User: The target is a NeuB family protein from Leptospira, possibly one domain of it. The binder is a nanobody, numbered sequentially along its chain.
Target sequence: MHLLLSLKVPAIKIASGDITNKTLLLETAKSKLPVILSSGAADFFEVNRAISFLEKEGTDKLCLLHCVSLYPTPPEKTNLKVIETFKNLYPFPVGFSDHTIGNIAASIAVSLGACMIEKHFTLDRNLDGPDHEISANPEELKTVCENALIAWKMKGNGEKKPWPEEISGRFFGRRSLYADANGSPIALRPDLTQKIGTYLDSWEIEKTNGLESEPGKPFHV
Starting nanobody: QVQLQESGGGLVQPGGSLRLSCAASGSVSNIVRTGWYRQAPGKQREQVATITSGGGTNYADSVKGRFTISRDNAKNTVYLQMNSLKPEDTAVYYCNAYYLDSEGIVPESWGQGTQVTVSS
What does the nanobody meet on the target?

Model: NeuB enzymes make sialic acids and related sugars. The site here mixes greasy and polar patches. Target residues F44, F45 and L89 form a hydrophobic surface, N48, S52 and E55 offer polar partners, and Y90 and P91 sit on a neighbouring loop. In the starting pose, binder residues V32 and R33 in CDR1 meet the N88–Y90 stretch, T52 and S53 in CDR2 hydrogen-bond to E55, N48 and S52, and Y98, L100 and V106 in CDR3 cover the hydrophobic patch. Nothing here was measured in a lab: a structure prediction model supplied the poses, and its confidence in the interface decided how each change was judged.

User: Step 1 is R33Y in CDR1. R33 hydrogen-bonds through its side chain to the backbone of target N88 and L89. What does tyrosine do?

Model: R33Y is predicted to be harmful, so the starting design remains the baseline. Arginine also packs against L89, and with tyrosine the model no longer places this residue reliably. A likely reason is that an aromatic ring replaces a long, flexible polar chain.

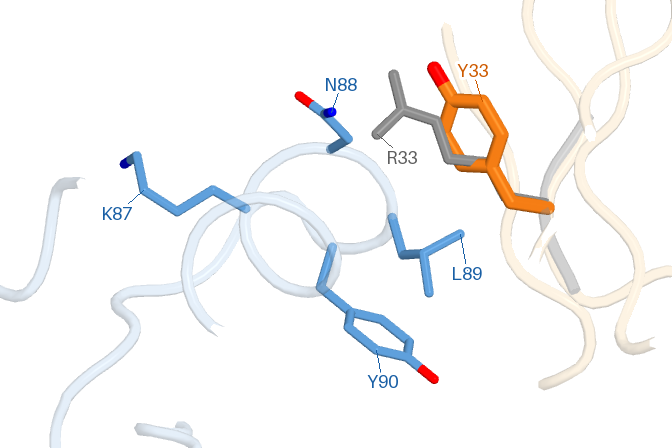
R33Y laid onto the baseline pose, with the old side chain in gray, the new one in orange and target residues K87, N88, L89 and Y90 in blue. These views use one predicted model apiece and draw its polar contacts as dashes; the text follows the consensus of the predictions, so the two can differ.

User: Step 2 tries R33K at the same position, on the same baseline. Does keeping the positive charge matter?

Model: With R33K, the modelled interaction gets weaker, and the baseline is unchanged. The contacts with N88 and L89 are again not confidently reproduced. Lysine keeps the charge but has fewer hydrogen-bonding groups than arginine, which may be why charge alone doesn't suffice.

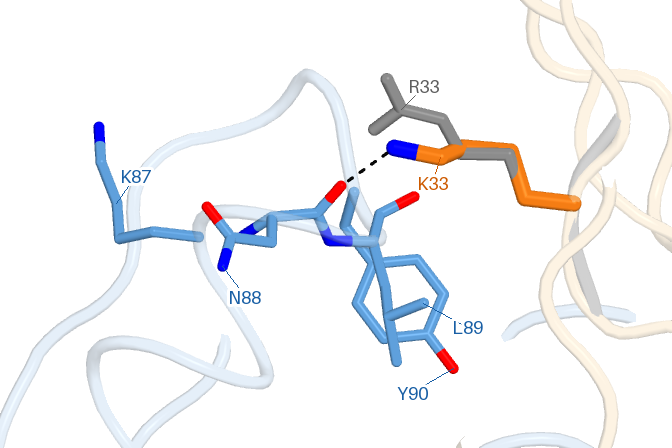
R33K beside target residues K87, N88, L89 and Y90.

User: Step 3 pairs G56P in CDR2 with G104L in CDR3. Both glycines sit at the edge of the interface, G56 near target E55 and G104 near F44. How does the pair fare?

Model: Together, G56P and G104L are computed to be unfavorable, and the baseline stays. Neither new residue gets a dependable placement. Proline is rigid where glycine is flexible, which may disturb CDR2, but the pair can't show which substitution does the damage.

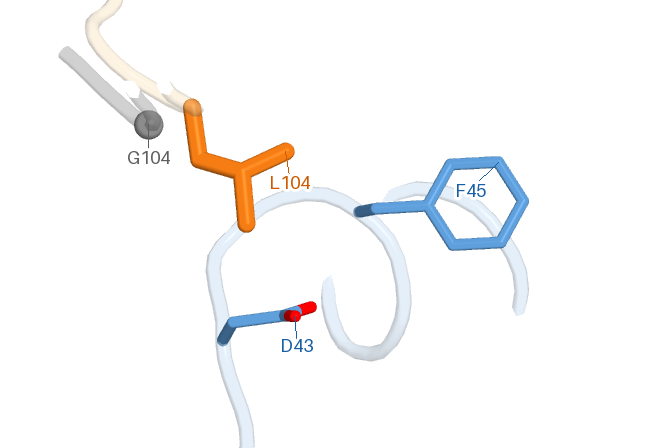
G104L near target residues D43 and F45.

User: Step 4 combines N58V in CDR2 with L100S in CDR3. N58 packs against target P91, and L100 against F44 and F45. What happens?

Model: Predicted affinity is lower with N58V and L100S, so they are not carried forward. The model loses confidence at both positions. Small, polar serine is a poor match for two phenylalanines, a plausible part of the cause, though valine at 58 may contribute too.

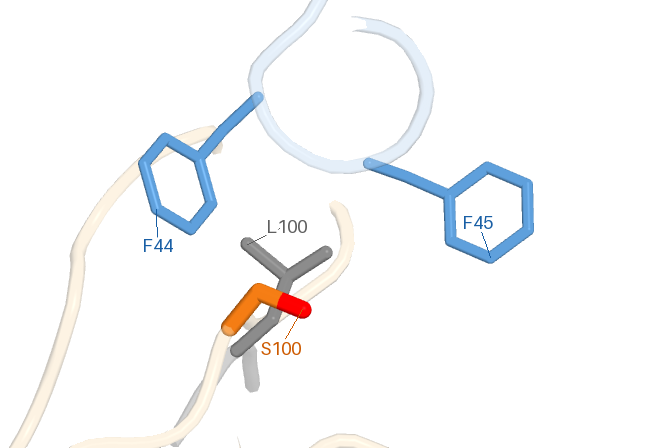
L100S facing target residues F44 and F45.

User: Step 5 also changes position 58, this time as N58R, together with G104H. What do a long, charged side chain and an imidazole do here?

Model: N58R with G104H is expected to enhance affinity by a large margin, and this double variant becomes the baseline. R58 still packs on P91 and adds a side-chain hydrogen bond to that residue's backbone. H104 lies only loosely against D43 and F44, but neighbouring binder residue E103 now packs on D43 and forms a backbone-to-backbone hydrogen bond with F44. Arginine's reach and polarity probably help, but the credit belongs to the pair.

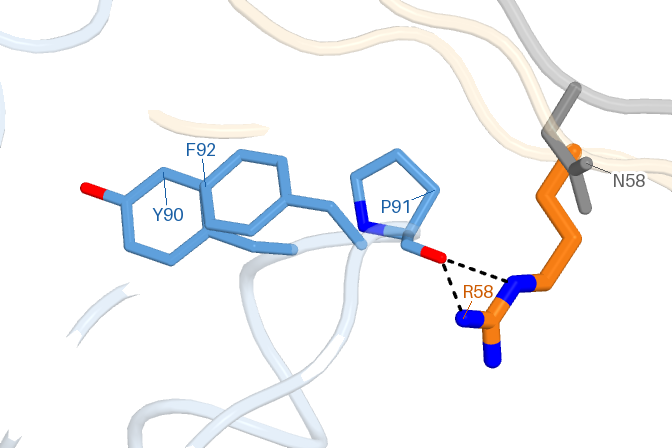
N58R near target residues Y90, P91 and F92.

User: Step 6 puts V32N and G54D on the new baseline. V32 packs on target N48, L89 and Y90, while G54 lies near S52, E55 and K56. Is more polarity welcome?

Model: No: V32N plus G54D makes the modelled interaction much weaker, and the baseline holds. Neither new residue is placed with confidence. Asparagine gives up valine's greasy surface, and aspartate brings negative charge close to E55. Either could hurt, and the pair doesn't separate them.

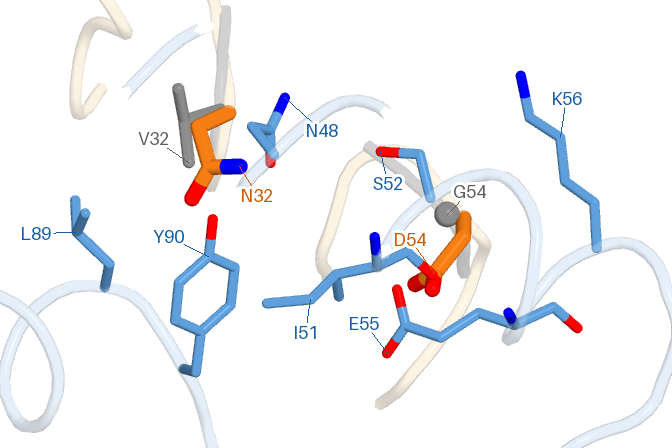
V32N and G54D laid onto the baseline pose, among target residues N48, I51, S52, E55, K56, L89 and Y90.

User: Step 7 returns to position 33 with R33Q and adds V106L in CDR3. In the current baseline, R33 packs on L89 but no longer shows its hydrogen bonds. What does the pair do?

Model: R33Q and V106L are computed to be favorable together, and they join the baseline. Q33 hydrogen-bonds through its side chain to the backbone of N88 and L89 while still packing on L89. L106 keeps V106's contacts with F44 and L89, with a larger hydrophobic side chain. Elsewhere, R58 now reaches the backbone of K87 and N88, and T52 shifts its packing from P91 to Y90. Glutamine's neutral, polar amide seems to suit this spot, though V106L shares the credit.

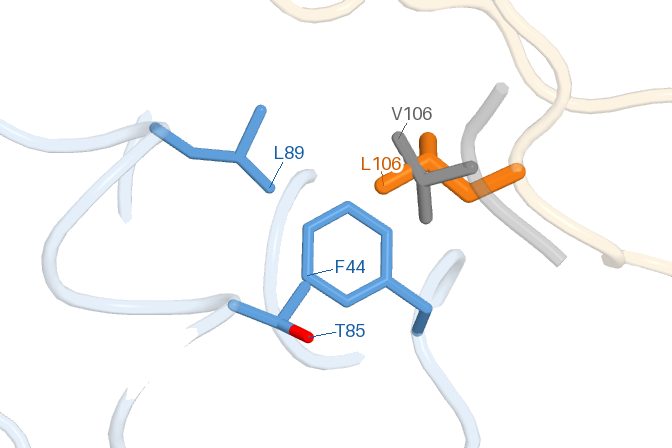
V106L beside target residues F44, T85 and L89.

User: Step 8 takes G56V and R58I together. G56 makes a backbone hydrogen bond to E55, and R58 hydrogen-bonds to the backbone of K87, N88 and Y90. Can hydrophobic side chains stand in?

Model: They are predicted to be very harmful as a pair, and G56V and R58I are dropped. The model finds no reliable position for either residue. Isoleucine can still offer greasy contact but can't form arginine's side-chain hydrogen bonds, a likely share of the loss.

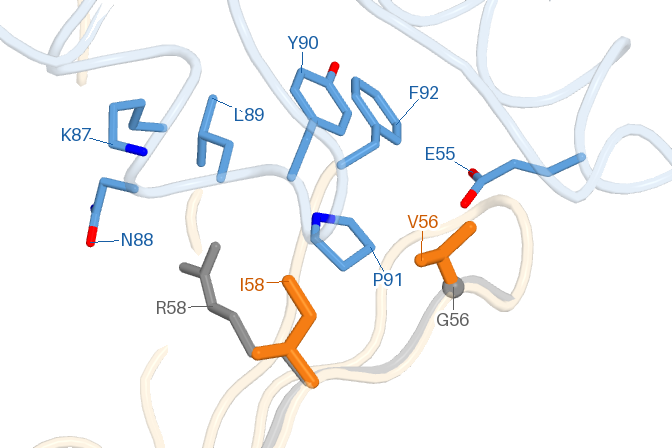
G56V and R58I laid onto the baseline pose, near target residues E55, K87, N88, L89, Y90, P91 and F92.

User: Step 9 is T57V alone, between those two positions. T57 only grazes target P91. Does it matter?

Model: T57V is predicted to be harmless, with essentially no change, and the baseline is kept. V57 grazes P91 just as T57 did. With so little contact at stake, a similar-sized side chain probably has little to alter.

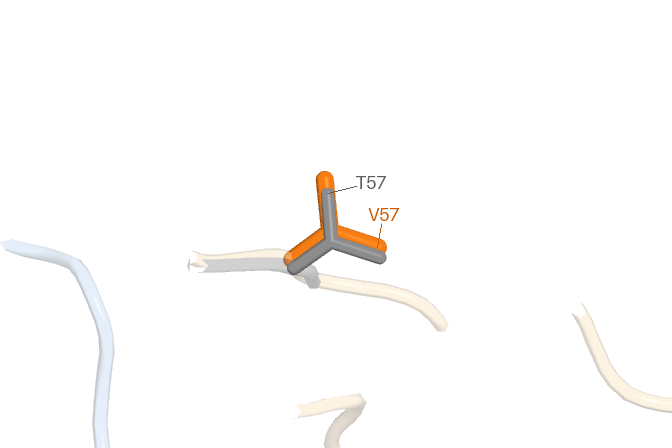
T57V, with no target residue close enough to be drawn.

User: Step 10 joins S53D to L100R. S53 hydrogen-bonds to target N48 and S52, and L100 packs on F44 and F45. Do charges fit?

Model: S53D with L100R is expected to reduce affinity sharply, so the baseline stands. Both placements become uncertain. Putting a charged arginine against two phenylalanines is the more obvious mismatch, but S53D hasn't been tested separately.

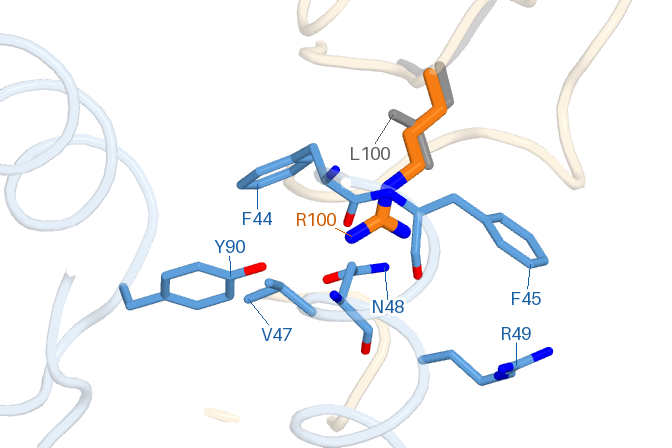
L100R laid onto the baseline pose, near target residues F44, F45, V47, N48, R49 and Y90.

User: Step 11 changes both CDR2 glycines, as G54I and G56H. Is there room for side chains?

Model: Apparently not for this pair: with G54I and G56H, predicted affinity is far lower, and the baseline remains. Neither residue settles into a trusted pose, and G56's backbone hydrogen bond to E55 is no longer supported. Bulk close to the target is a reasonable suspect.

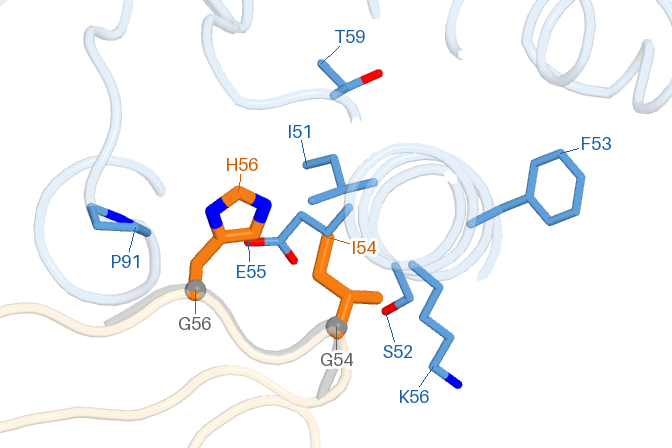
G54I and G56H laid onto the baseline pose, around target residues I51, S52, F53, E55, K56, T59 and P91.

User: Step 12 is P107E, late in CDR3, where the proline has no steady contact with the target. Does glutamate change anything?

Model: P107E is computed to be favorable, and it enters the baseline. Yet E107 has no steady contact with the target either, so the contacts don't explain the gain.

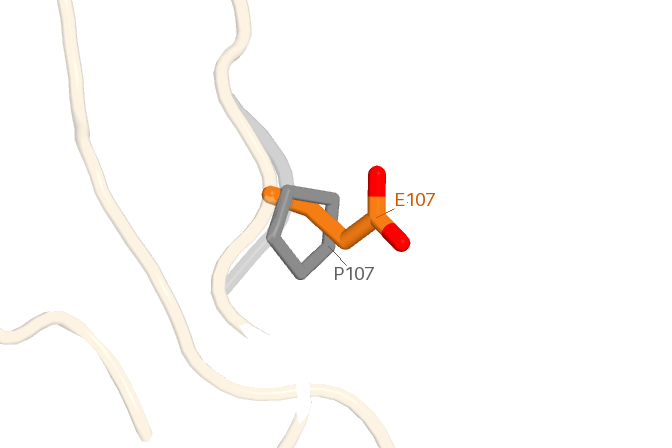
P107E, with no target residue close enough to be drawn.

User: Step 13 tests R58E alone. What if the charge at 58 is reversed?

Model: R58E makes the modelled interaction far weaker, and R58 stays in the baseline. The hydrogen bonds to the backbone of K87, N88 and Y90, and the packing on P91, are not confidently retained. Glutamate is shorter and oppositely charged, so it is probably a poor substitute.

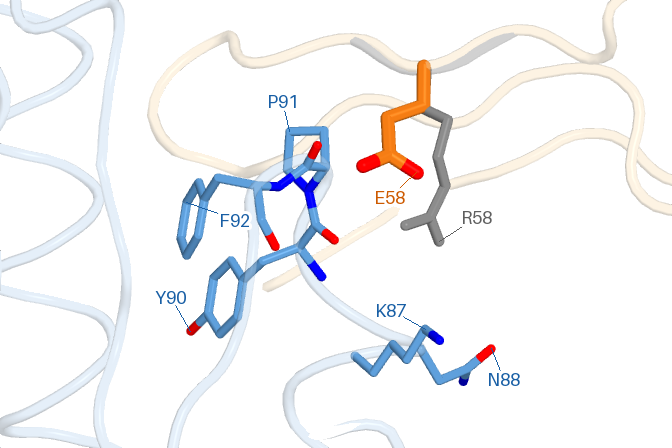
R58E laid onto the baseline pose, near target residues K87, N88, Y90, P91 and F92.

User: Step 14 trims two side chains, T52S and L100V. T52 hydrogen-bonds to E55 and packs on Y90. Are the smaller versions enough?

Model: T52S plus L100V is predicted to be harmful, and the baseline is unchanged. S52 keeps the hydrogen bond to E55 but loses the packing on Y90, and V100 still meets F44 and F45. G56's backbone hydrogen bond to E55 also disappears. Less hydrophobic surface may explain the drop, without showing which substitution matters more.

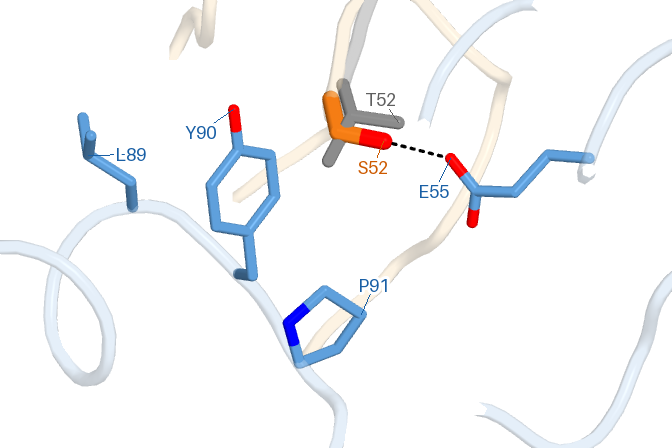
T52S near target residues E55, L89, Y90 and P91.

User: Which design is the overall best, then?

Model: It is the baseline from step 12, carrying R33Q, N58R, G104H, V106L and P107E. Its modelled interaction is far stronger than the starting design's, and its predicted interface is confident. H104 now hydrogen-bonds to D43 and packs on D43 and F45.
Final nanobody: QVQLQESGGGLVQPGGSLRLSCAASGSVSNIVQTGWYRQAPGKQREQVATITSGGGTRYADSVKGRFTISRDNAKNTVYLQMNSLKPEDTAVYYCNAYYLDSEHILEESWGQGTQVTVSS

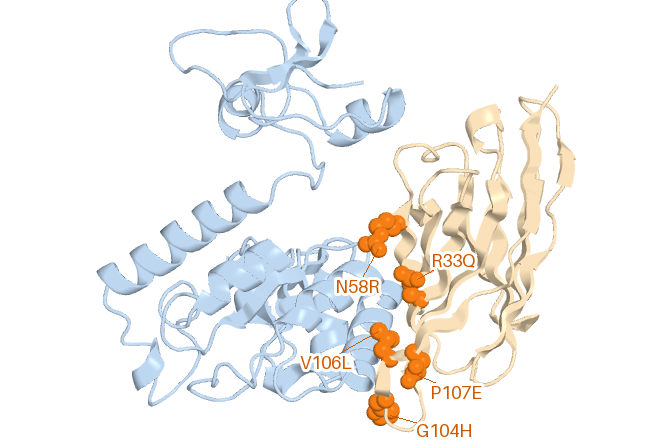
The whole final complex, with the target in pale blue, the binder in pale orange and the side chains that differ from the start as orange spheres.

User: What does this target want from a binder?

Model: The predictions favor a long, polar side chain at 58 that reaches the backbone of K87, N88 and Y90. Arginine does this, and glutamate alone is very unfavorable there. At 33, they favor neutral, polar glutamine, though its gain came alongside V106L; tyrosine and lysine each do worse than the original arginine.

Against F44, F45 and L89, hydrophobic side chains are preferred: leucine at 100 and 106, and probably valine at 32. Serine, arginine and valine at 100 all appear in weaker pairs, so polarity, charge and lost bulk are all doubtful there. Threonine at 52 and serine at 53 supply hydrogen bonds to E55, N48 and S52, and are best kept.

Glycines at 54 and 56 also look worth keeping, since every pair that replaces one does worse, though none isolates a single glycine. Histidine at 104 can engage D43, but its own contribution is untested. Position 57 tolerates valine, and glutamate at 107 helps for reasons the contacts don't reveal. Whether any of these designs really binds remains unknown.